Nanobody mutations against the plasmid stabilization protein ParE

The nanobody covers a mostly helical face of ParE from Cyclobacteriaceae, where hydrophobic side chains lie among largely acidic ones, and extends onto a neighbouring strand. All structures and outcomes here are computed predictions, and none is a laboratory measurement.

Target: MDERVIWTDEAEDQFFNVLDYWKNRTQSYSYPIKIKEELDQRILFILENPLIGKESEIPGVRSLNFLKYFKIIYGIYKGQLVILNFWDMRQDPEGNPFS

Starting nanobody: QVQLVESGGGLVQAGGSLRLSCAASGRTIGWYDMGWFRQAPGKEREIVGAITAIKGNTYYADSVRGRVTISRDYAQNTVYLQMNSLKPEDTAVYYCAANISGTFGRLTSEENYDYWGQGTQVTVSS

Folding the sequences together gives this model.
């Protein structure tokens, strides 16, 4: 598998909005750093085991939860991992089409 | 969808110093791995240095190590490349680049950077 990870514009926006939200709420980079570090670990797991996430109703689209509240929506296209969405389920419970 | 704009390039005499700026709009600069690259006429683009998202760990290419420093200013949402002891061989167009997924990509590989500035010319005269 190609180790390069591609983020859709939507997923990038979602991820940064979550990081910005928690930095502003906690007035610290500590929790944003934890989120990023755990995300990185989950991405490594996906790269090694692409089918580890829960299969969705959309073929080839999978999800994986981490830190209880965060969800990665992804697919593998031409050997590349593509992050399709990123959710903090505490902030947008109705916006995830892949739950 | 971050936009990057480099500035601070120009003509400088050998032995001089120059600080390049990479201003980001649309997103907090600290959420990206950021790289500085340069391309001299007739040569391939090469890494100058990089700074990791959030923690700010830095890497510098051997050709410039000890002469350059990368830093960030969150208030101005800007990354800087401070260059000292400039040499004629440092003459190039300098680009800043950003990458969200760089924790698994190599910081030195331009193929891992998704967003690029237009570049700023640095010319070092002897």
């Amino acid at each position: 598998m190609d180790e390069r990870v591609i983020w859709t514009d939507e997923a990038e926006d979602q991820f940064f909005n979550v990081l910005d939200y928690w930095k502003n709420r906690t007035q610290s980079y500590s929790y944003p750093i934890k989120i990023k570090e755990e995300l990185d670990q989950r991405i490594l797991f996906i790269l090694e085991n692409p089918l580890i996430g829960k299969e969705s109703e959309i073929p080839g689209v999978r999800s994986l939860n981490f830190l209880k509240y965060f969800k990665i929506i992804y697919g593998i296209y031409k050997g590349q991992l593509v992050i399709l969405n990123f959710w903090d389920m505490r902030q947008d419970p109705e916006g995830n089409p892949f739950s | 969808q971050v936009q990057l704009v480099e500035s601070g390039g120009g003509l400088v005499q050998a032995g001089g110093s120059l600080r390049l700026s990479c201003a980001a709009s649309g997103r907090t600069i600290g959420w990206y791995d950021m790289g500085w690259f340069r391309q001299a006429p007739g040569k391939e683009r090469e890494i100058v240095g990089a700074i990791t998202a959030i923690k700010g760990n830095t890497y510098y290419a051997d050709s410039v190590r000890g002469r350059v420093t990368i830093s960030r200013d969150y208030a101005q949402n800007t990354v800087y490349l401070q260059m000292n002891s400039l040499k004629p061989e440092d003459t190039a167009v300098y680009y800043c680049a950003a990458n969200i997924s760089g924790t698994f990509g190599r910081l030195t590989s331009e193929e891992n950077y998704d967003y690029w500035g237009q570049g700023t010319q640095v010319t070092v005269s002897s």

Numbering is sequential along each chain, without an antibody scheme. The binder's CDR1 lies around target Phe16, CDR2 meets target Ile33 and Lys36, and CDR3 spans target Val5, Trp7 and Leu44. Each mutant is made from and compared with the reference, the best design so far.

1. R27Y/F104M replaces CDR1 Arg27, which salt-bridges target Asp13 and rests on Phe16, and CDR3 Phe104, which lies against target Asp40, Ile43 and Leu44. When modeled, the complex is destabilized. No reliable pose emerges, so the lost charge or the lost ring could be responsible.

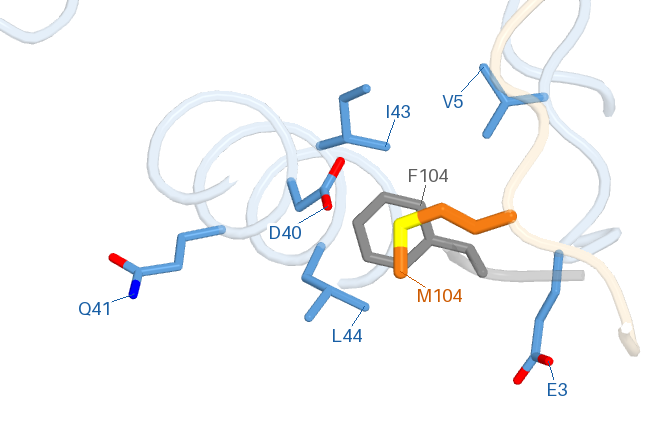
F104M overlaid on the reference pose, with the old side chain gray, the new one orange, and target residues including Asp40, Ile43 and Leu44 blue. The close-ups each come from a single predicted structure, whose polar contacts are dashed; the discussion ignores those that don't recur across predictions.

2. W31M changes the CDR1 tryptophan that hydrogen-bonds to target Asp20 and contacts Phe16, Leu19, Lys23, Tyr29 and Pro32. This mutant should bind more avidly, and it becomes the reference. Met31 keeps target Phe16, Leu19 and Pro32 and adds Ile33 and Lys36, while binder Arg27 gains a salt bridge to target Glu12. A flexible hydrophobic chain probably fits this patch better than a rigid indole.

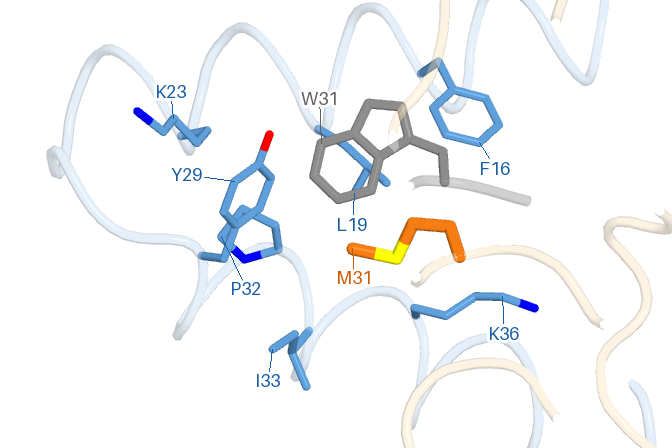
W31M among target Phe16, Leu19, Pro32, Ile33 and Lys36.

3. M31A/F104L shortens that methionine and replaces Phe104, which now also reaches target Leu47. The pair presumably makes the binder far inferior to the reference. Its placement is uncertain, but both smaller side chains plausibly bury less hydrophobic surface.

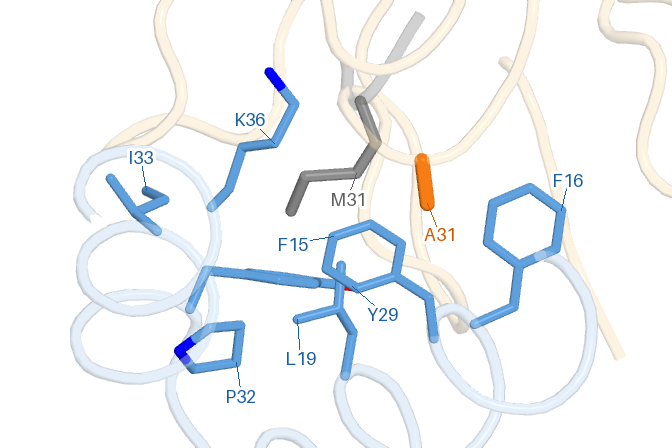
M31A near target Phe16, Leu19 and Ile33.

4. T28N/F104V alters CDR1 Thr28, which rests on target Tyr29, and Phe104 at target Ile43, Leu44 and Leu47. The modeled complex is less stable. Asn28 only grazes target Phe16 and Tyr29, and Val104 holds no lasting contact, probably because valine is too short.

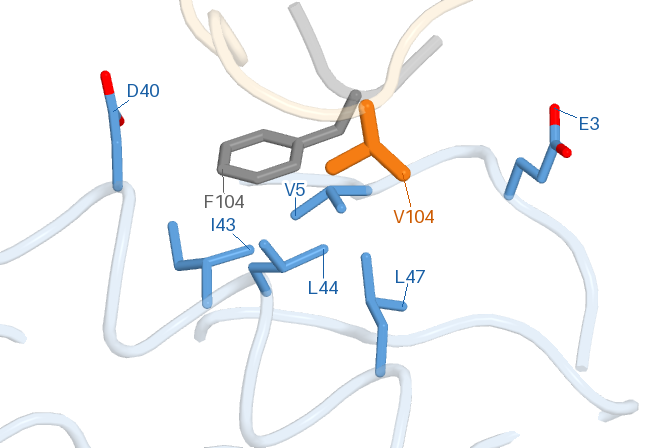
F104V near target Ile43, Leu44 and Leu47.

5. R27N/I100H replaces the arginine paired with target Glu12 and Asp13, and CDR3 Ile100, which sits against target Trp7, Glu12, Phe15 and Phe16. The mutant should bind far less avidly. It cannot be placed reliably; losing the charge and bringing a polar ring to an aromatic patch may both cost.

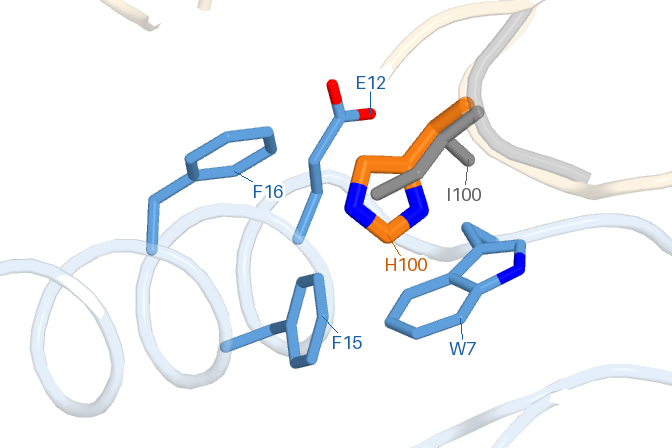
I100H overlaid on the reference pose, beside target Trp7, Phe15 and Phe16.

6. F104L/Y115R removes two CDR3 rings, one by target Leu44 and the other hydrogen-bonded to target Glu12. Predicted binding is far inferior, with no dependable pose. Arginine could in principle pair with that glutamate, but apparently does not compensate for what is lost.

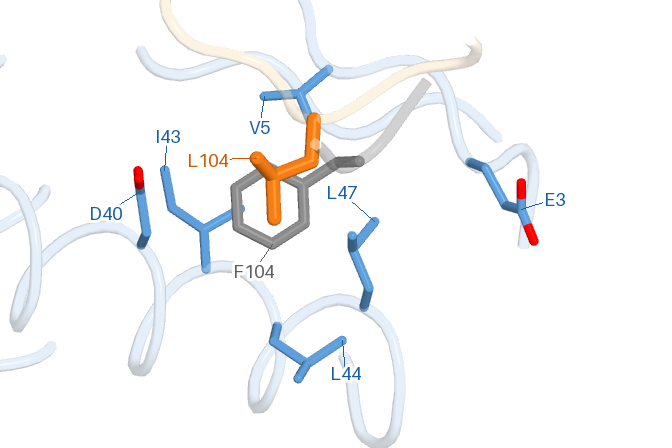
F104L overlaid on the reference pose, beside target Ile43, Leu44 and Leu47.

7. S101G/G105R changes CDR3 Ser101, hydrogen-bonded to the backbone of target Val5, and Gly105, which brushes target Glu3. The modeled complex is stabilized, and both mutations join the reference. The Gly101 backbone hydrogen-bonds to target Lys36, binder Thr103 meets target Val5, and binder Ile100 leaves target Phe16. Arg105 sits near the like-charged target Arg4, so a loop resettling around glycine seems the likelier benefit, though neither mutation is tested alone.

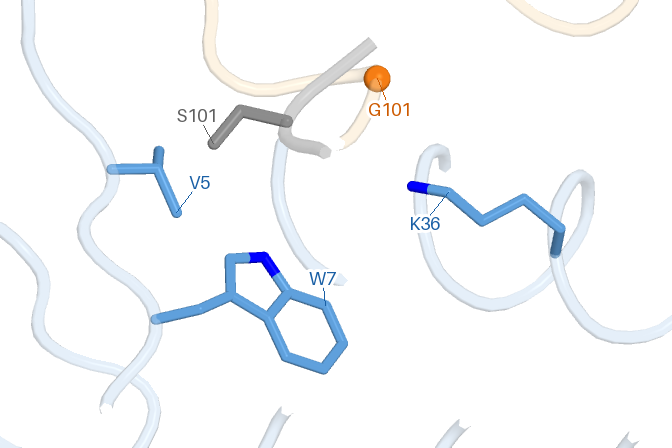
S101G with target Val5, Trp7 and Lys36.

8. M31W/F104G restores tryptophan where methionine spans target Phe16 to Lys36, and removes the ring now resting on target Leu44 and Leu47. This mutant should bind far less avidly. No pose is trustworthy, but crowding at one patch and uncovering the other could both contribute.

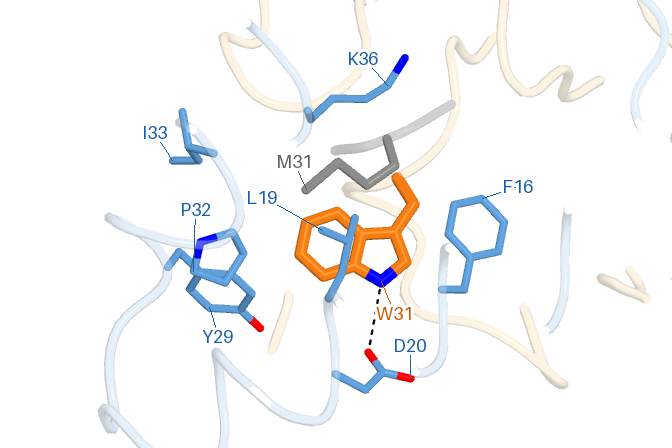
M31W near target Phe16, Leu19, Asp20 and Pro32.

9. I54L/T103P changes CDR2 Ile54, which contacts target Ile33, Lys36 and Glu37, and CDR3 Thr103, on target Val5. The binder is presumably far inferior. The pose shifts: Leu54 trades target Glu37 for Tyr29 and Pro32, and Pro103 moves to target Asp40, Ile43 and Leu44. Despite gains elsewhere, CDR1 loses packing against target Glu12, Tyr29 and Pro32, which may explain the result.

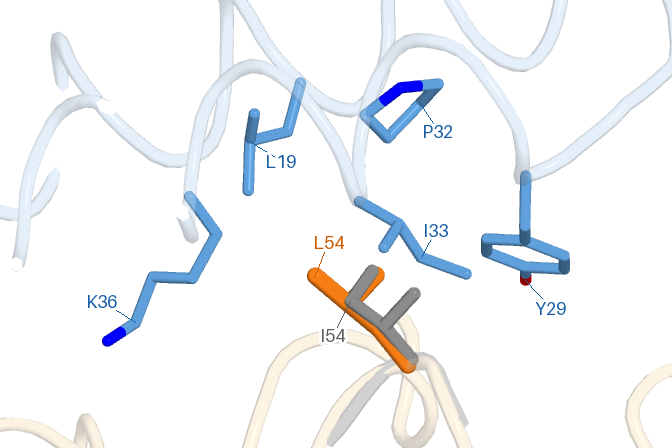
I54L with the old binder overlaid on the new pose, near target Tyr29, Pro32 and Ile33.

10. I54L/N112D combines the same CDR2 mutation, at target Ile33, with one at CDR3 Asn112, which has no stable contact. When modeled, the complex is strongly destabilized. Leu54 again reaches target Tyr29, and Asp112 merely skims target Arg4. Binder Lys55 gains a salt bridge to target Glu37, but binder Arg27 and Thr28 lose target Glu12 and Tyr29, respectively. Leucine's different branching may be displacing CDR1.

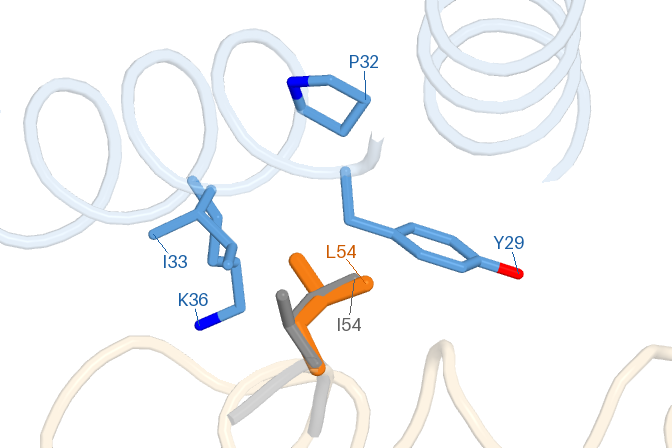
I54L with the old binder overlaid on the new pose, near target Tyr29, Ile33 and Lys36.

11. F104G/N112D removes the ring on target Leu44 and Leu47 and charges the unengaged binder position 112. The mutant should bind far less avidly. Its position is unresolved; uncovering the leucines is a plausible cause, though the aspartate may contribute.

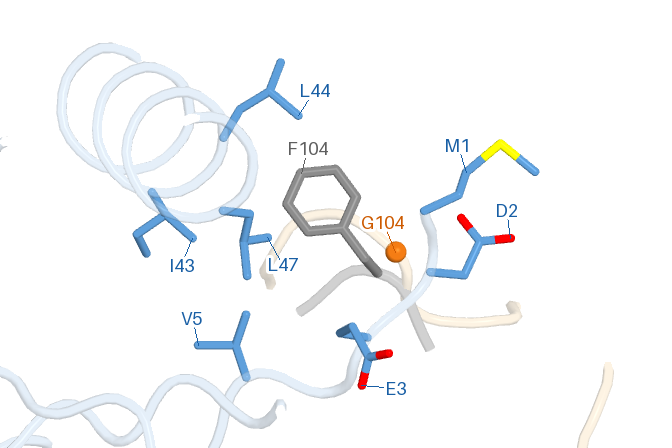
F104G near target Ile43, Leu44 and Leu47.

12. M31W/I54L changes two side chains that share target Ile33 and Lys36. Binding is presumably far inferior. Trp31 recovers its hydrogen bond to target Asp20, and Leu54 contacts target Pro32, Ile33 and Lys36. Binder Arg27 leaves target Glu12 and engages Asn17 and Asp20, while binder Thr28 loses target Tyr29. The new polar bonds seem a poor exchange for the earlier CDR1 arrangement.

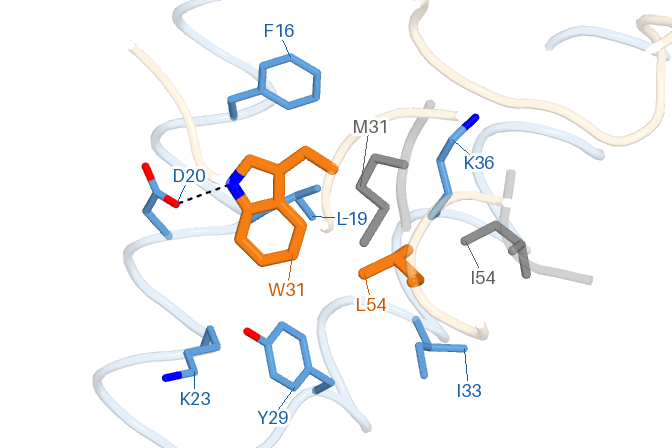
M31W/I54L with target Phe16, Asp20, Ile33 and Lys36.

13. M31W/T103P replaces the methionine between target Phe16 and Ile33 and the threonine on target Val5. The modeled complex is greatly destabilized. Trp31 again bonds to target Asp20, Pro103 lands on target Asp40, Ile43 and Leu44, and binder Arg27 loses target Glu12. The pose shifts as in mutant 9, suggesting that proline redirects CDR3.

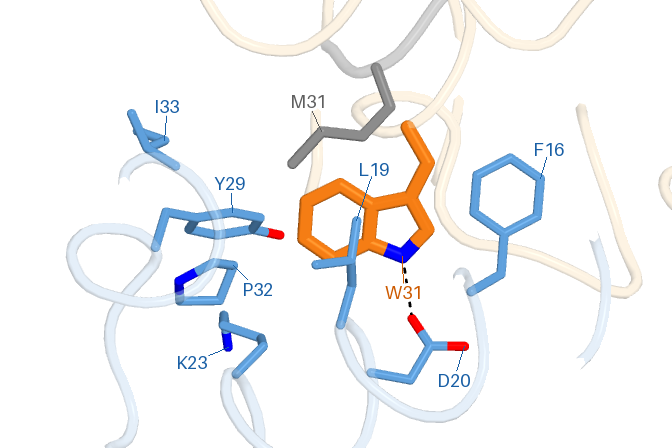
M31W beside target Asp20, Lys23 and Tyr29.

14. R27H/T103M changes the arginine bridging target Glu12 and Asp13 and enlarges the residue on target Val5. This mutant should bind much less avidly. No clear pose results; histidine, shorter and mostly neutral, probably cannot sustain those salt bridges, and methionine may crowd the strand.

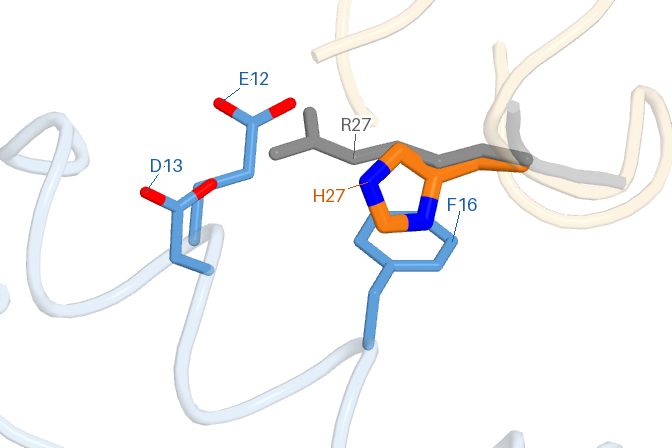
R27H overlaid on the reference pose, beside target Glu12, Asp13 and Phe16.

15. T103R/F104L alters adjacent residues that cover target Val5, Leu44 and Leu47. It presumably makes the binder far inferior. With no reliable placement, I can only suspect arginine's bulk or charge near the strand, together with the missing ring.

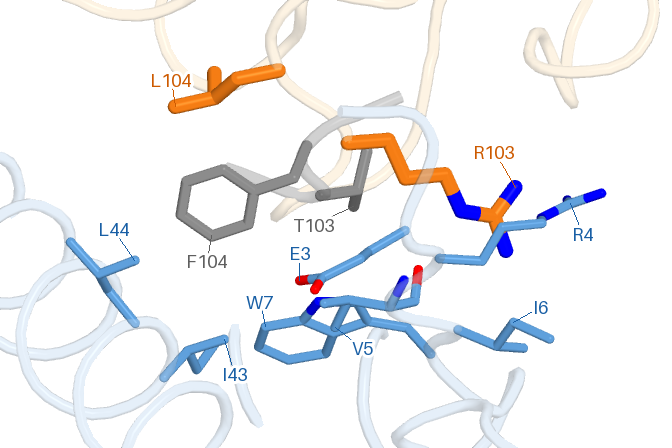
T103R/F104L overlaid on the reference pose, near target Arg4, Val5 and Leu44.

16. G101I/R105H replaces the glycine bonded to target Lys36 and the arginine near target Arg4. When modeled, the complex is severely destabilized. New contacts cannot be assigned, but a branched side chain at 101 may block the loop conformation that glycine allows.

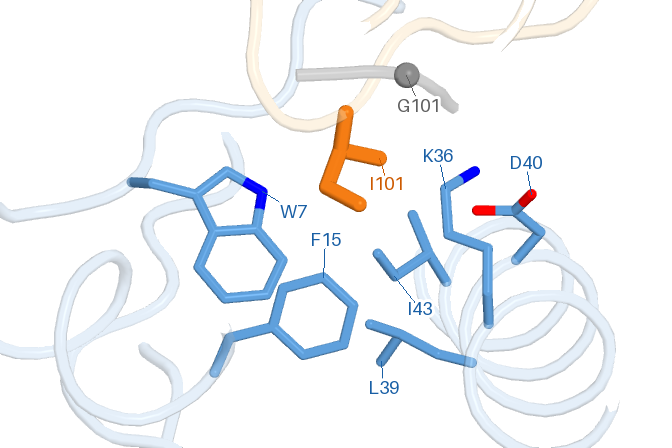
G101I among target Trp7, Phe15, Lys36 and Asp40.

17. R105Q/D114S neutralizes the arginine near target Arg4 and CDR3 Asp114, which paired with that same target residue at the start but now has no stable partner. The mutant should bind more avidly, and it becomes the reference. Neither new residue makes a lasting contact. Relief of charge repulsion is a reasonable explanation, though the two mutations are not separated.

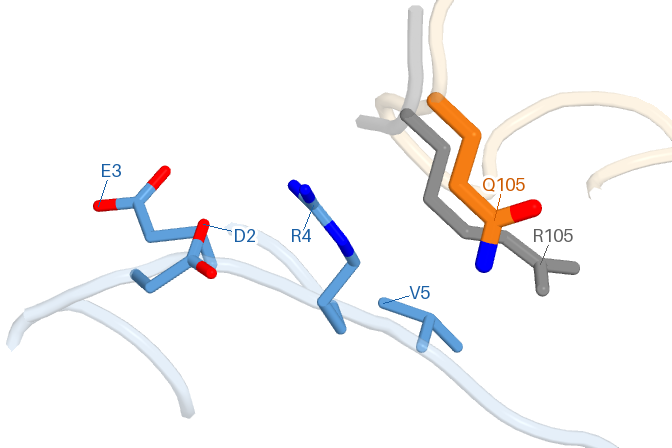
R105Q near target Glu3, Arg4 and Val5.

The best design is W31M/S101G/G105Q/D114S. It is predicted to bind far better than the starting nanobody, with moderate confidence in the modeled interface.

Final nanobody: QVQLVESGGGLVQAGGSLRLSCAASGRTIGMYDMGWFRQAPGKEREIVGAITAIKGNTYYADSVRGRVTISRDYAQNTVYLQMNSLKPEDTAVYYCAANIGGTFQRLTSEENYSYWGQGTQVTVSS

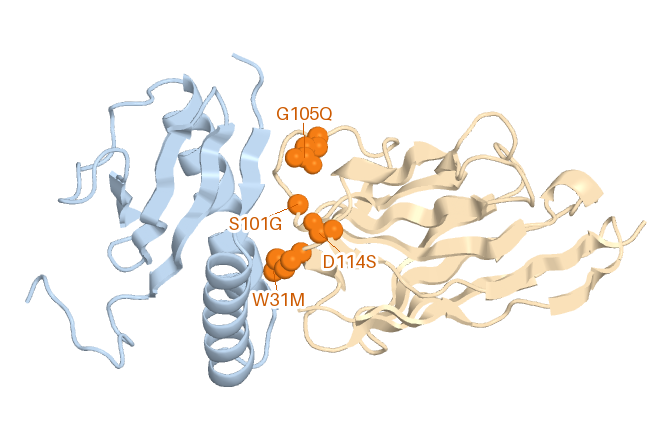
The final complex, with ParE pale blue, the nanobody pale orange, and side chains that differ from the start as orange spheres.

The predictions favor hydrophobic side chains of particular shapes: flexible Met31 among target Phe16, Leu19 and Ile33; Ile54 on target Ile33 and Lys36; Ile100 against target Trp7 and Phe15; and aromatic Phe104 on target Leu44 and Leu47. They also favor a positive Arg27 across target Glu12 and Asp13, with binder Tyr32 and Tyr115 hydrogen-bonding to that glutamate. In CDR3 they prefer glycine at 101, a compact threonine at 103, and neutral polar residues at 105 and 114.

They disfavor tryptophan at binder position 31. On the evidence of paired mutations only, they also argue against alanine there, leucine at 54, bulk at 101, proline or long side chains at 103, and giving up the binder's Arg27 or Phe104.